Charge, Grease and Aromatic Rings: Designing a Minibinder for a tRNA Deaminase

Some protein surfaces ask a binder for one thing. This one asks for two. The target is tRNA-specific adenosine deaminase, an enzyme that converts adenosine to inosine in transfer RNA. The chosen site mixes long, positively charged lysines and an arginine with nonpolar patches built from phenylalanine, leucine, valine and proline. A binder needs acidic groups to answer the charges and broad, greasy or aromatic side chains to cover the rest, and each has to sit in the right place.

The structures and the effects described here are all computed predictions, judged at the modelled binding interface, and none has been measured.

The target sequence, which may be one domain of the protein: MHKEFTSKDYYFMELALKQAELAFEEDEVPVGAVLVSPEGEVIAEKRNQMLRLCDPTAHAEILALREGAKKLGNYRLLGCKLYVTLEPCAMCAYAMVLARIEELIYATSDPKTGACGSLYNLLQDSRLNHQVMIRKNLCADKSQAILKKFFQQKR

The starting minibinder, 84 residues long: MKELYEQALEAYLKMSADMLEDGASLSELDLENPSESFVDMYYWYVYQDYGDYDGEFDDELFDEEEAEEYGEEFAAELEELINQ

Predicted starting complex, target first:
């Protein structure tokens, strides 16, 4: 089964990758996230800021969901899509369920902590009040390259 | 720690297989230097955030020579996966 992505999907993921590059420059684990409205407009572009904010929960996804909720005036982000450069952990996955987003698109899997297909899948658990659609492997090579470079320089 | 290296090897081969099932191209699998790619990814697999880089690097978790040996195994198995 072959998954297809539109030119808009690539555009949004490239914005997320640019945020990951900015995180890299700030010595943060290079993960970026872009939140898109149901109308197709970008409403948040965020990156990891755990060191800058001194906050272990300041992941790109969390920051994007918070900003999106503020901009839309609603903590439920119905119909929104989130583009993330790295498979979300359990914290961020459940935040998406709470936010009621429509779809997650991520670039590369996280085999160690990924909660959206790698270790388990919190977004598709039918016992929860909301499920989030998932598409993956969009620009995986570009995301992997940024992550590999970041950790290579740390060794 | 051979067990940790084997866990990472299995995880990254599974990730590669999943990408192939999703229609990934050979360039998207980073085939130019898969042995070195594994070594870099294994480093990340062992160390997930800055808390693990406080200057007390534990050679028990990462031995460059041993990681390179597993990287060669990853490259060989990746090639078999692609050519089936």
């Amino acid at each position: 089964m072959h998954k297809e992505f539109t030119s808009k999907d690539y555009y949004f993921m490239e914005l997320a990758l640019k945020q990951a590059e900015l995180a890299f420059e700030e010595d943060e684990v290079p993960v970026g996230a872009v939140l898109v409205s149901p109308e197709g407009e970008v409403i948040a572009e965020k990156r990891n800021q755990m060191l800058r904010l001194c906050d272990p929960t300041a992941h790109a996804e969390i920051l994007a969901l918070r900003e999106g909720a503020k901009k839309l005036g609603n903590y439920r982000l119905l119909g929104c899509k989130l583009y993330v450069t790295l498979e979300p952990c359990a914290m961020c996955a459940y935040a998406m369920v709470l936010a009621r987003i429509e779809e997650l698109i991520y670039a590369t899997s996280d085999p160690k902590t990924g909660a959206c297909g790698s270790l388990y899948n919190l977004l598709q658990d039918s016992r929860l009040n909301h499920q989030v659609m998932i598409r993956k492997n969009l620009c995986a090579d570009k995301s992997q390259a940024i992550l590999k470079k970041f950790f290579q320089q740390k060794r | 720690m051979k067990e940790l290296y084997e866990q990472a090897l299995e995880a990254y081969l599974k990730m590669s297989a999943d990408m192939l099932e999703d229609g990934a191209s050979l360039s998207e699998l980073d085939l130019e230097n898969p042995s070195e790619s594994f070594v870099d990814m294994y480093y990340w697999y062992v160390y997930q955030d800055y808390g693990d880089y406080d200057g007390e690097f534990d050679d028990e978790l990462f031995d460059e020579e041993e990681a390179e040996e597993y990287g060669e195994e990853f490259a060989a198995e990746l090639e078999e996966l692609i050519n089936q």

In the starting model, helix 1 of the binder lays A11, Y12 and M15 near the target's P111, while D18 and D22 pair with the target's K136 and K3. D30 on helix 2 forms a salt bridge with the target's K148. Helix 3 supplies the aromatic residues Y43, W44 and Y45, which meet target residues including F151, L147 and K112. Each round below tested one or two edits on the best design so far, called the reference.

The first round combined Y47L + Y50F. Y47, on helix 3, made only slight contact with the target's F151, and Y50, in the loop that follows, had no steady partner. The pair is predicted to be deleterious. The variant could not be placed with confidence, so there are no new contacts to read, and the sparse old ones do not explain the drop.

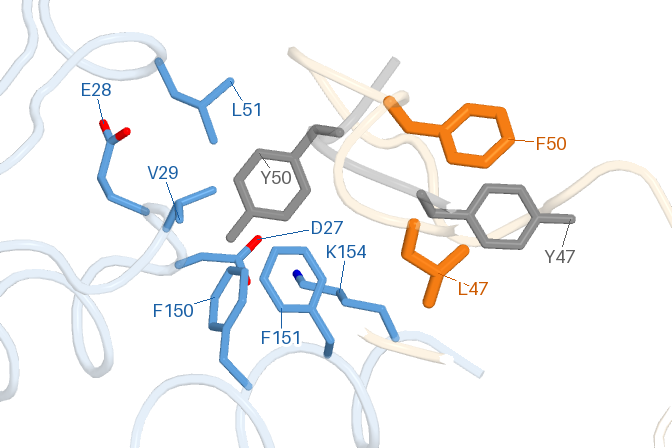
Close-up of Y47L and Y50F, with the old side chains in gray, the new ones in orange and target residues including V29, F150, F151 and K154 in blue. These views use one predicted model apiece and draw its polar contacts as dashes; the text goes by what most predictions agree on, which may be fewer bonds.

The second round made a single edit, M15L. M15 sits on helix 1, where it rested against the target's S109 and P111. The leucine version scores below the reference, again without a reliable placement. Leucine is nonpolar too, but shorter and branched, so it may reach this surface less well than methionine's long, flexible chain.

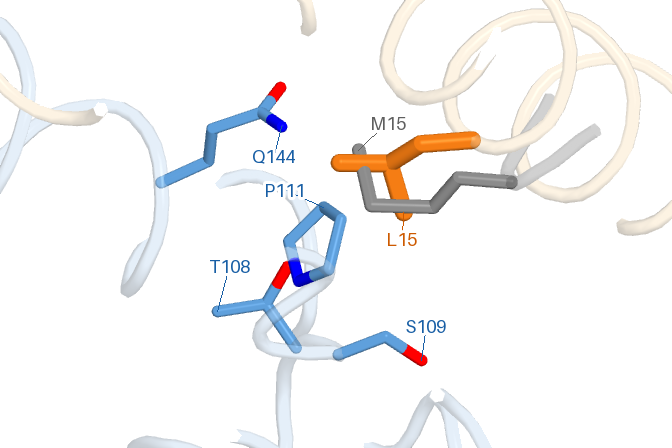
Close-up of M15L, with the target's T108, S109, P111 and Q144.

Next came Y47A + Q48Y. Y47 still had its light contact with the target's F151, and Q48, at the start of the loop after helix 3, lay against the target's K112. Together the edits are expected to reduce affinity. With no dependable pose for the variant, the loss cannot be assigned to either one.

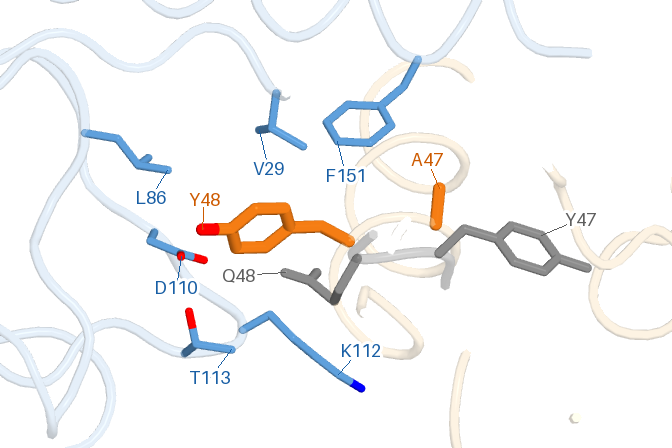
Close-up of Q48Y and Y47A, with target residues including V29, L86, K112 and F151.

The fourth round paired S27V + E64F. S27, in a loop, just brushed the target's D141, while E64 on helix 4 held a salt bridge with the target's R155. This variant is predicted to be strongly deleterious, and its pose was unreliable. Phenylalanine carries no charge to offer an arginine, which may be part of the reason, though S27V was changed at the same time.

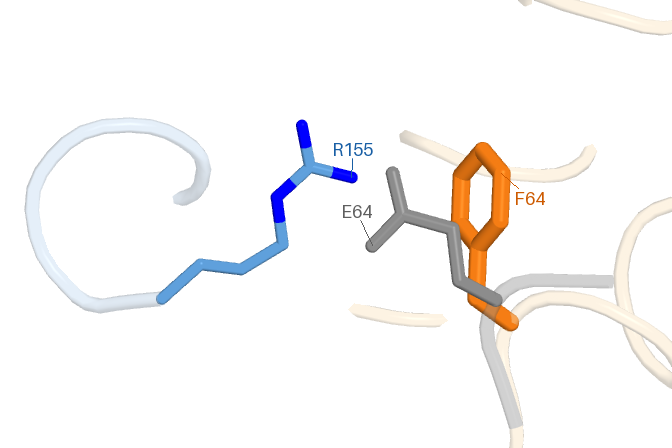
Close-up of E64F, with the target's R155.

Q48Y then returned alone. The reference still had Q48 against the target's K112. On its own, the tyrosine is predicted to be deleterious, and the model did not settle on a placement. One possibility is that the larger ring did not fit the interface as it then stood.

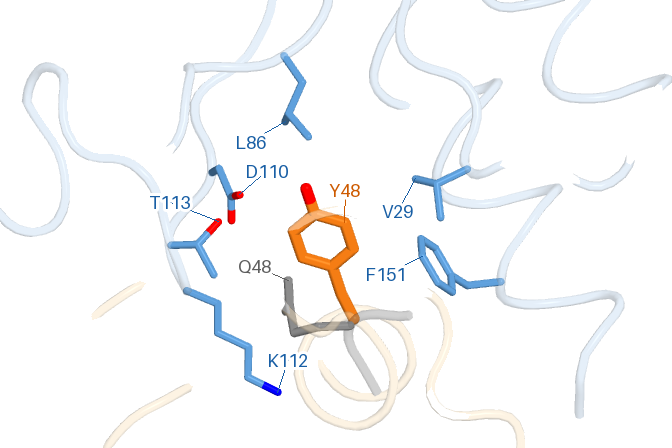
Close-up of Q48Y, with target residues including V29, L86, D110 and K112.

The sixth round joined L4F + Y45R. L4, on helix 1, had no steady target contact. Y45, on helix 3, lay against the target's K112 and also hydrogen-bonded to it through its own backbone. The combination scores far below the reference, with no trustworthy pose. Arginine would bring a positive charge up to a lysine, a likely source of repulsion, although L4F may have contributed.

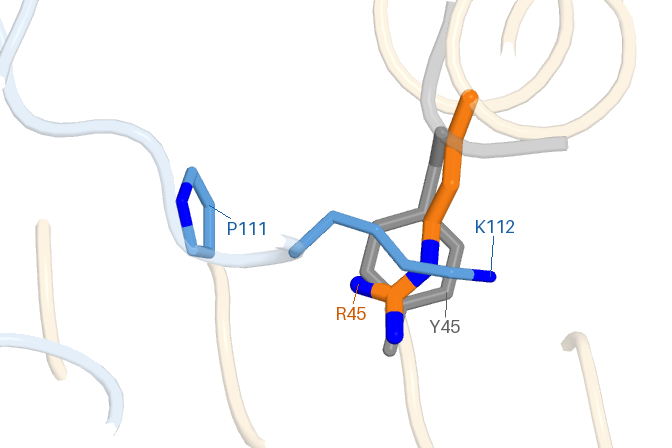
Close-up of Y45R, laid onto the earlier design's pose, with the target's P111 and K112.

The seventh round tested M41F + Q48Y. M41, on helix 3, touched the target's K148, and Q48 touched K112 as before. This pair is predicted to be beneficial, and both edits were carried forward into a new reference. F41 now met the target's P111. Y48 reached V29, L86, D110 and F151, with a hydrogen bond to D110 and a backbone hydrogen bond to K112. Tyrosine can cover nonpolar surface and still satisfy polar neighbors, which probably helped. Since Q48Y alone had scored worse, the gain seems to depend on the combination; M41F was never tested by itself.

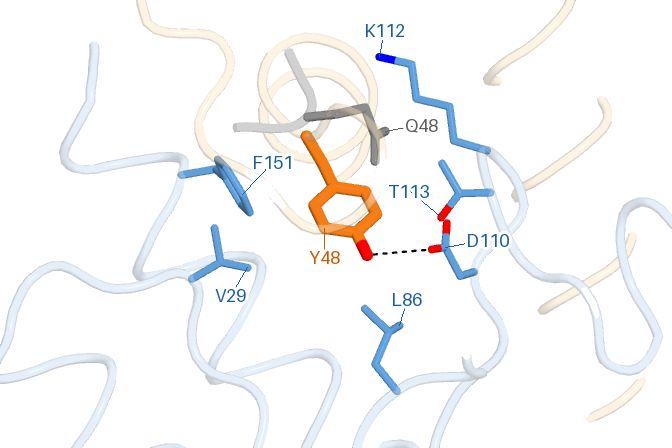
Close-up of Q48Y, with target residues including V29, L86, D110 and F151.

Round eight tried E21R + W44Y. E21, on helix 1, had no steady contact, while W44 on helix 3 lay against the target's Q144, L147 and F151. The variant scores below the reference. Y44 kept L147 and F151 but lost Q144, and R21 still touched nothing steadily. A tyrosine is smaller than a tryptophan and may cover this patch less fully, but the two edits cannot be separated.

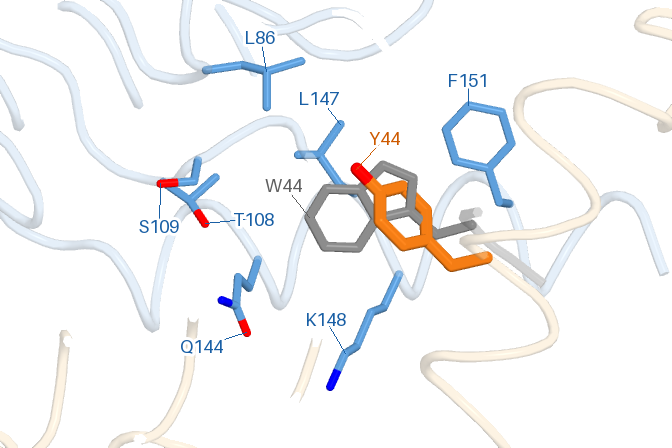
Close-up of W44Y, with target residues including Q144, L147 and F151.

Round nine made two small edits on helix 1, A11S + D22E. A11 rested on the target's P111, and D22 hydrogen-bonded to the target's N137. The result is predicted to be deleterious. Both new residues kept those contacts, yet D18 lost its hydrogen bond to N137, M19 lost Q144 and Y48 lost its backbone bond to K112. Even a modest change in size or polarity may disturb the neighbors here, though the contacts do not show which edit was responsible.

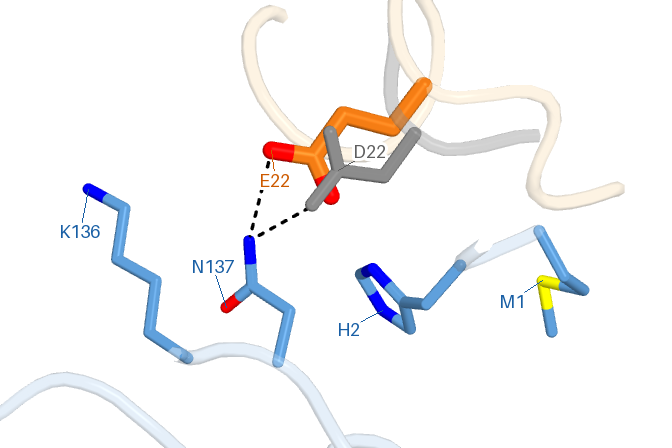
Close-up of D22E, with the target's M1, H2, K136 and N137.

Round ten turned to the loop after helix 3 with Y50S + Y53F. By now Y50 touched the target's T113, and Y53 grazed V29 and K154. The change is predicted to be neutral, so the reference stayed as it was. Neither new side chain made steady contact, and Y48 also lost its contacts with V29 and L86. Why those losses cost so little is not clear from the model.

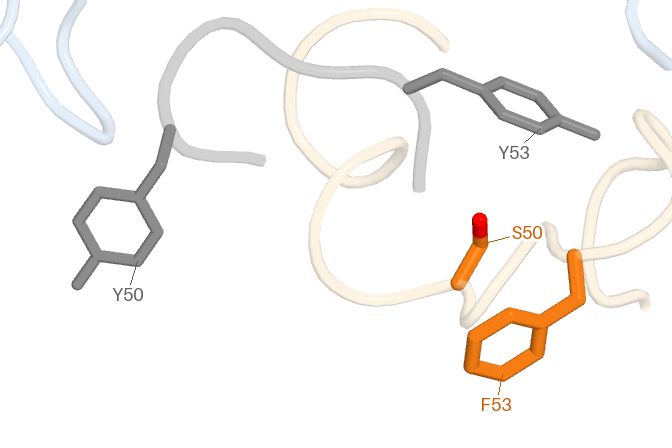
Close-up of Y53F and Y50S, with the old binder laid onto the new pose and no target residue close enough to be drawn.

Round eleven placed two alanines on helix 3, S35A + V46A. S35 had no steady target contact, and V46 offered only a backbone hydrogen bond to the target's K112. The pair is expected to enhance affinity, and both edits joined the reference. A46 kept the backbone bond, and F57 elsewhere in the binder came to rest on R155. Alanine favors helices more than serine or valine does, so a steadier helix is a plausible cause, but the contacts do not prove it.

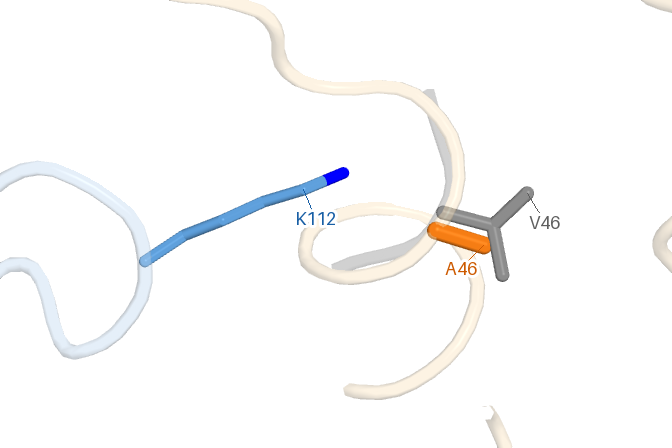
Close-up of V46A, with the target's K112.

Round twelve changed two helix 3 tyrosines, Y45H + Y47A. Y45 touched the target's P111 and K112 and made a backbone hydrogen bond to K112, while Y47 lay against F151. The variant scores far below the reference and had no confident placement. Both edits shrink an aromatic side chain, so lost coverage is a reasonable suspicion, with the blame unassigned.

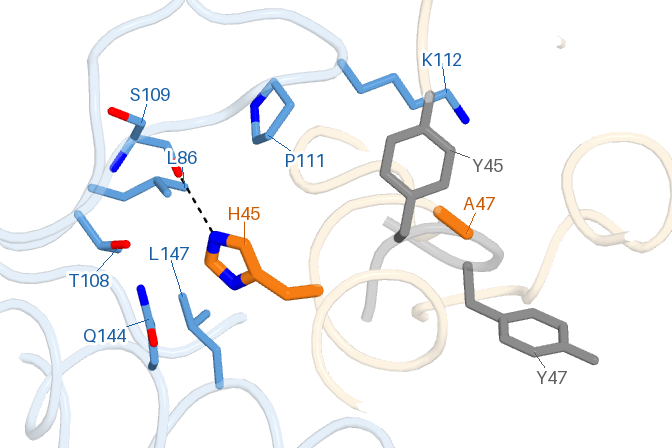
Close-up of Y45H and Y47A, with target residues including P111, K112, Q144 and L147.

Round thirteen went back to helix 1 with M15F, where M15 still sat against the target's S109 and P111. Phenylalanine is predicted to be deleterious here. F15 turned to A140 and Q144 instead, and D18 lost both its salt bridge with K136 and its hydrogen bond to N137. E64 did regain a salt bridge with R155. The rigid, bulky ring probably fits less easily than methionine and seems to have cost the binder a useful charge pair.

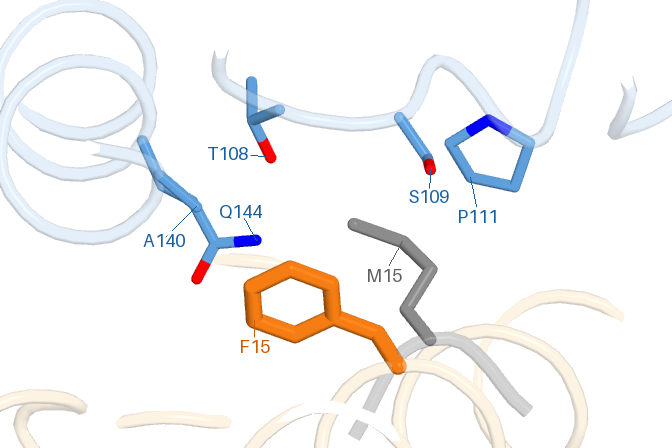
Close-up of M15F, with target residues including S109, P111, A140 and Q144.

Round fourteen paired Y48K + Y50H. Y48 was touching the target's V29, L86, D110, T113 and F151, with hydrogen bonds to D110 and, through its backbone, to K112. Y50 touched T113 and made a backbone hydrogen bond to H59. The pair is predicted to be strongly deleterious, and the model found no reliable pose. Lysine has no aromatic ring to spread over the nonpolar residues, a likely part of the loss, though Y50H is entangled with it.

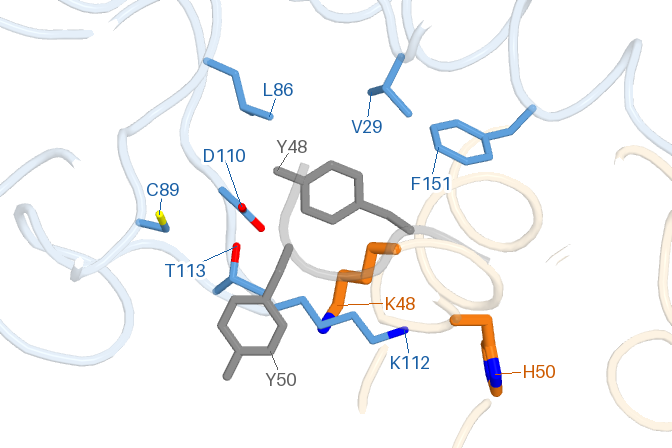
Close-up of Y48K and Y50H, laid onto the earlier design's pose, with target residues including V29, L86, D110 and F151.

Round fifteen combined A11E + W44L. A11 rested on the target's P111, and W44 covered T108, Q144, L147 and F151. This variant falls far below the reference, without a dependable placement. Leucine is much smaller than tryptophan, and glutamate puts a charge beside a proline; either could hurt, and the round cannot say which did.

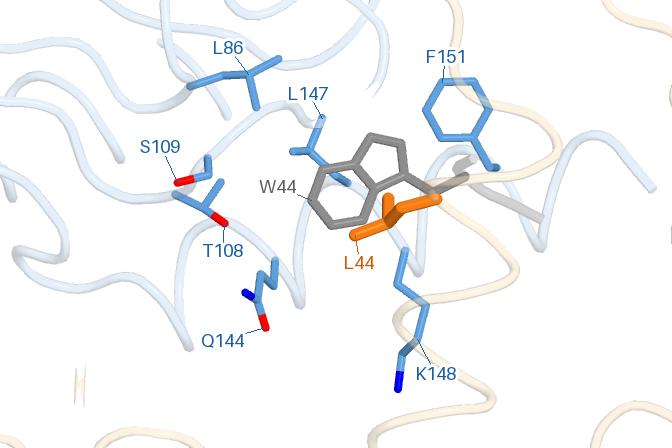
Close-up of W44L, with target residues including T108, Q144, L147 and F151.

Round sixteen made one edit, Y43E, on helix 3. Y43 lay against the target's F151 and R155 and hydrogen-bonded to R155. The glutamate is expected to reduce affinity sharply. E43 did form a salt bridge with R155, but its contact with F151 was gone, as were Y12's bond to K148 and M19's contact with Q144. A new charge pair apparently did not repay the loss of an aromatic side chain.

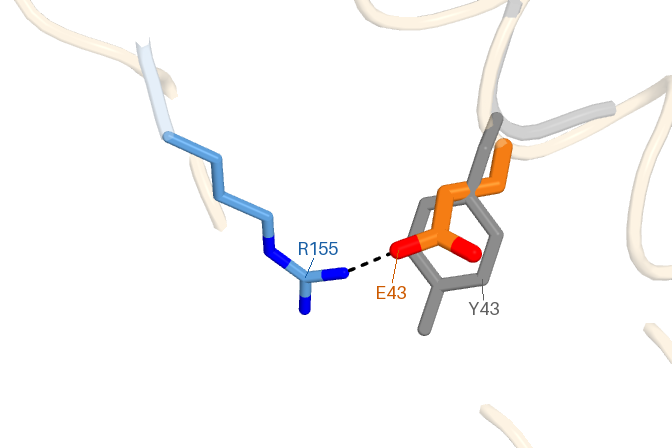
Close-up of Y43E, with the old binder laid onto the new pose and the target's R155.

Round seventeen, D18Y, ran the reverse experiment on helix 1. D18 held a salt bridge with the target's K136 and a hydrogen bond to N137. The tyrosine is predicted to be strongly deleterious. Y18 still touched both residues, but it has no negative charge to pair with the lysine, which is the likeliest reason for the drop.

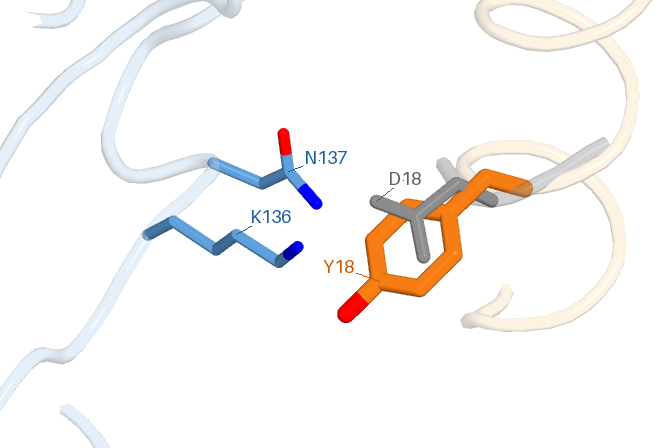
Close-up of D18Y, with the target's K136 and N137.

Round eighteen tested L29E on helix 2. L29 had only a passing contact with the target's Q144. The edit is predicted to be strongly beneficial, and E29 was carried forward. It formed a salt bridge with K148, D22 gained one with K136, and W44 now touched K148 as well. D40's hydrogen bond to Q152 and Y45's side-chain contact with K112 were lost. Trading an underused nonpolar residue for a charge opposite a lysine probably explains much of the gain.

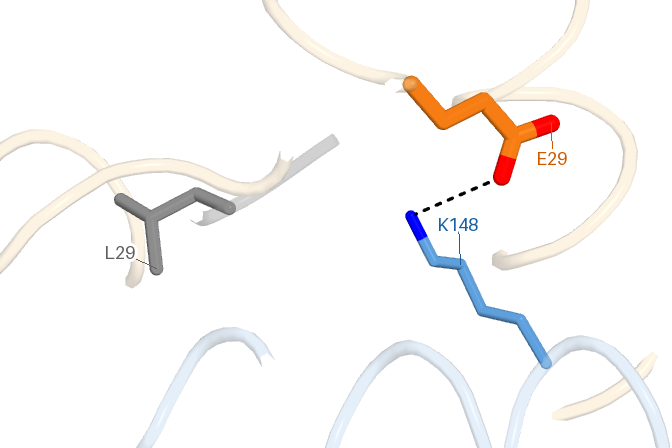
Close-up of L29E, with the old binder laid onto the new pose and the target's K148.

Round nineteen joined D30I + A46S. D30, next to the new glutamate, also held a salt bridge with the target's K148, and A46 made its backbone hydrogen bond to K112. The variant scores far below the reference. S46 kept its bond, while I30 only skimmed Q144, and D22 lost its salt bridge with K136. Isoleucine cannot pair with a lysine's charge, so D30I is the more obvious suspect, but the edits were not tested apart.

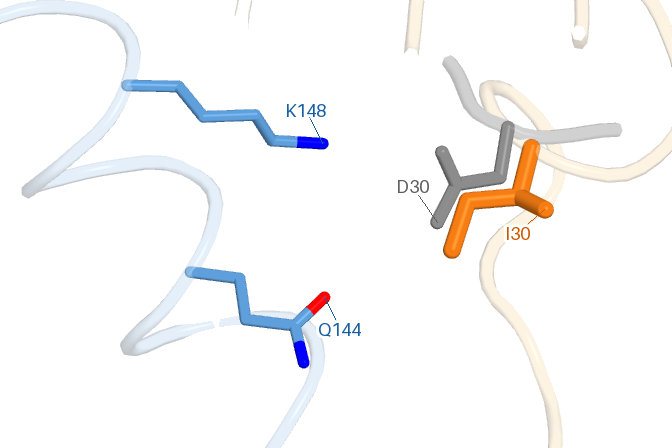
Close-up of D30I, with the target's Q144 and K148.

The best design overall is therefore the one reached with L29E. It differs from the start by L29E, S35A, M41F, V46A and Q48Y, and is predicted to score far above it.

The final design: MKELYEQALEAYLKMSADMLEDGASLSEEDLENPAESFVDFYYWYAYYDYGDYDGEFDDELFDEEEAEEYGEEFAAELEELINQ

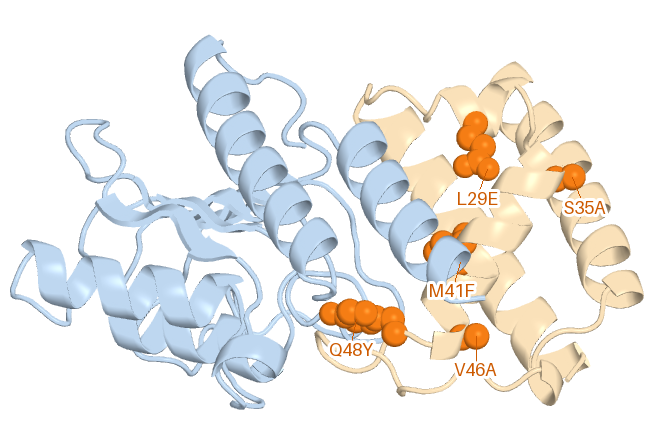
The whole final complex, with the target in pale blue, the binder in pale orange and the side chains that differ from the start shown as orange spheres.

What does this target want from a binder? First, the predictions favor acids opposite its lysines. E29 and D30 on helix 2 both pair with K148, and L29E is the clearest single gain. On helix 1, losing the acid at D18 was costly when tested alone; in the final model it is D22 that pairs with K136. Replacing D30 with a nonpolar residue also looks unwise, though that evidence comes from a paired edit.

Second, they favor large aromatic side chains along helix 3 and into the next loop. Y43 should keep its ring over F151 and R155, since even a well-placed glutamate there scored much worse. W44 covers Q144, L147, K148 and F151, and both smaller replacements did worse, each alongside another edit. Y45 also seems best left as tyrosine, with the same caution. Y48 spans V29, L86, D110, T113 and F151, but it paid off only together with F41.

Third, M15 suits its place near S109 and P111, as both leucine and phenylalanine scored lower there. Position 46 contributes through its backbone, and a small alanine serves it well. Y50 and Y53 are less certain: changing both at once made little difference.

The things to avoid are a positive charge beside K112, a neutral side chain where an acid meets a lysine, and a charge bought by giving up an aromatic contact. On this surface, the predictions reward matching each patch with its own chemistry.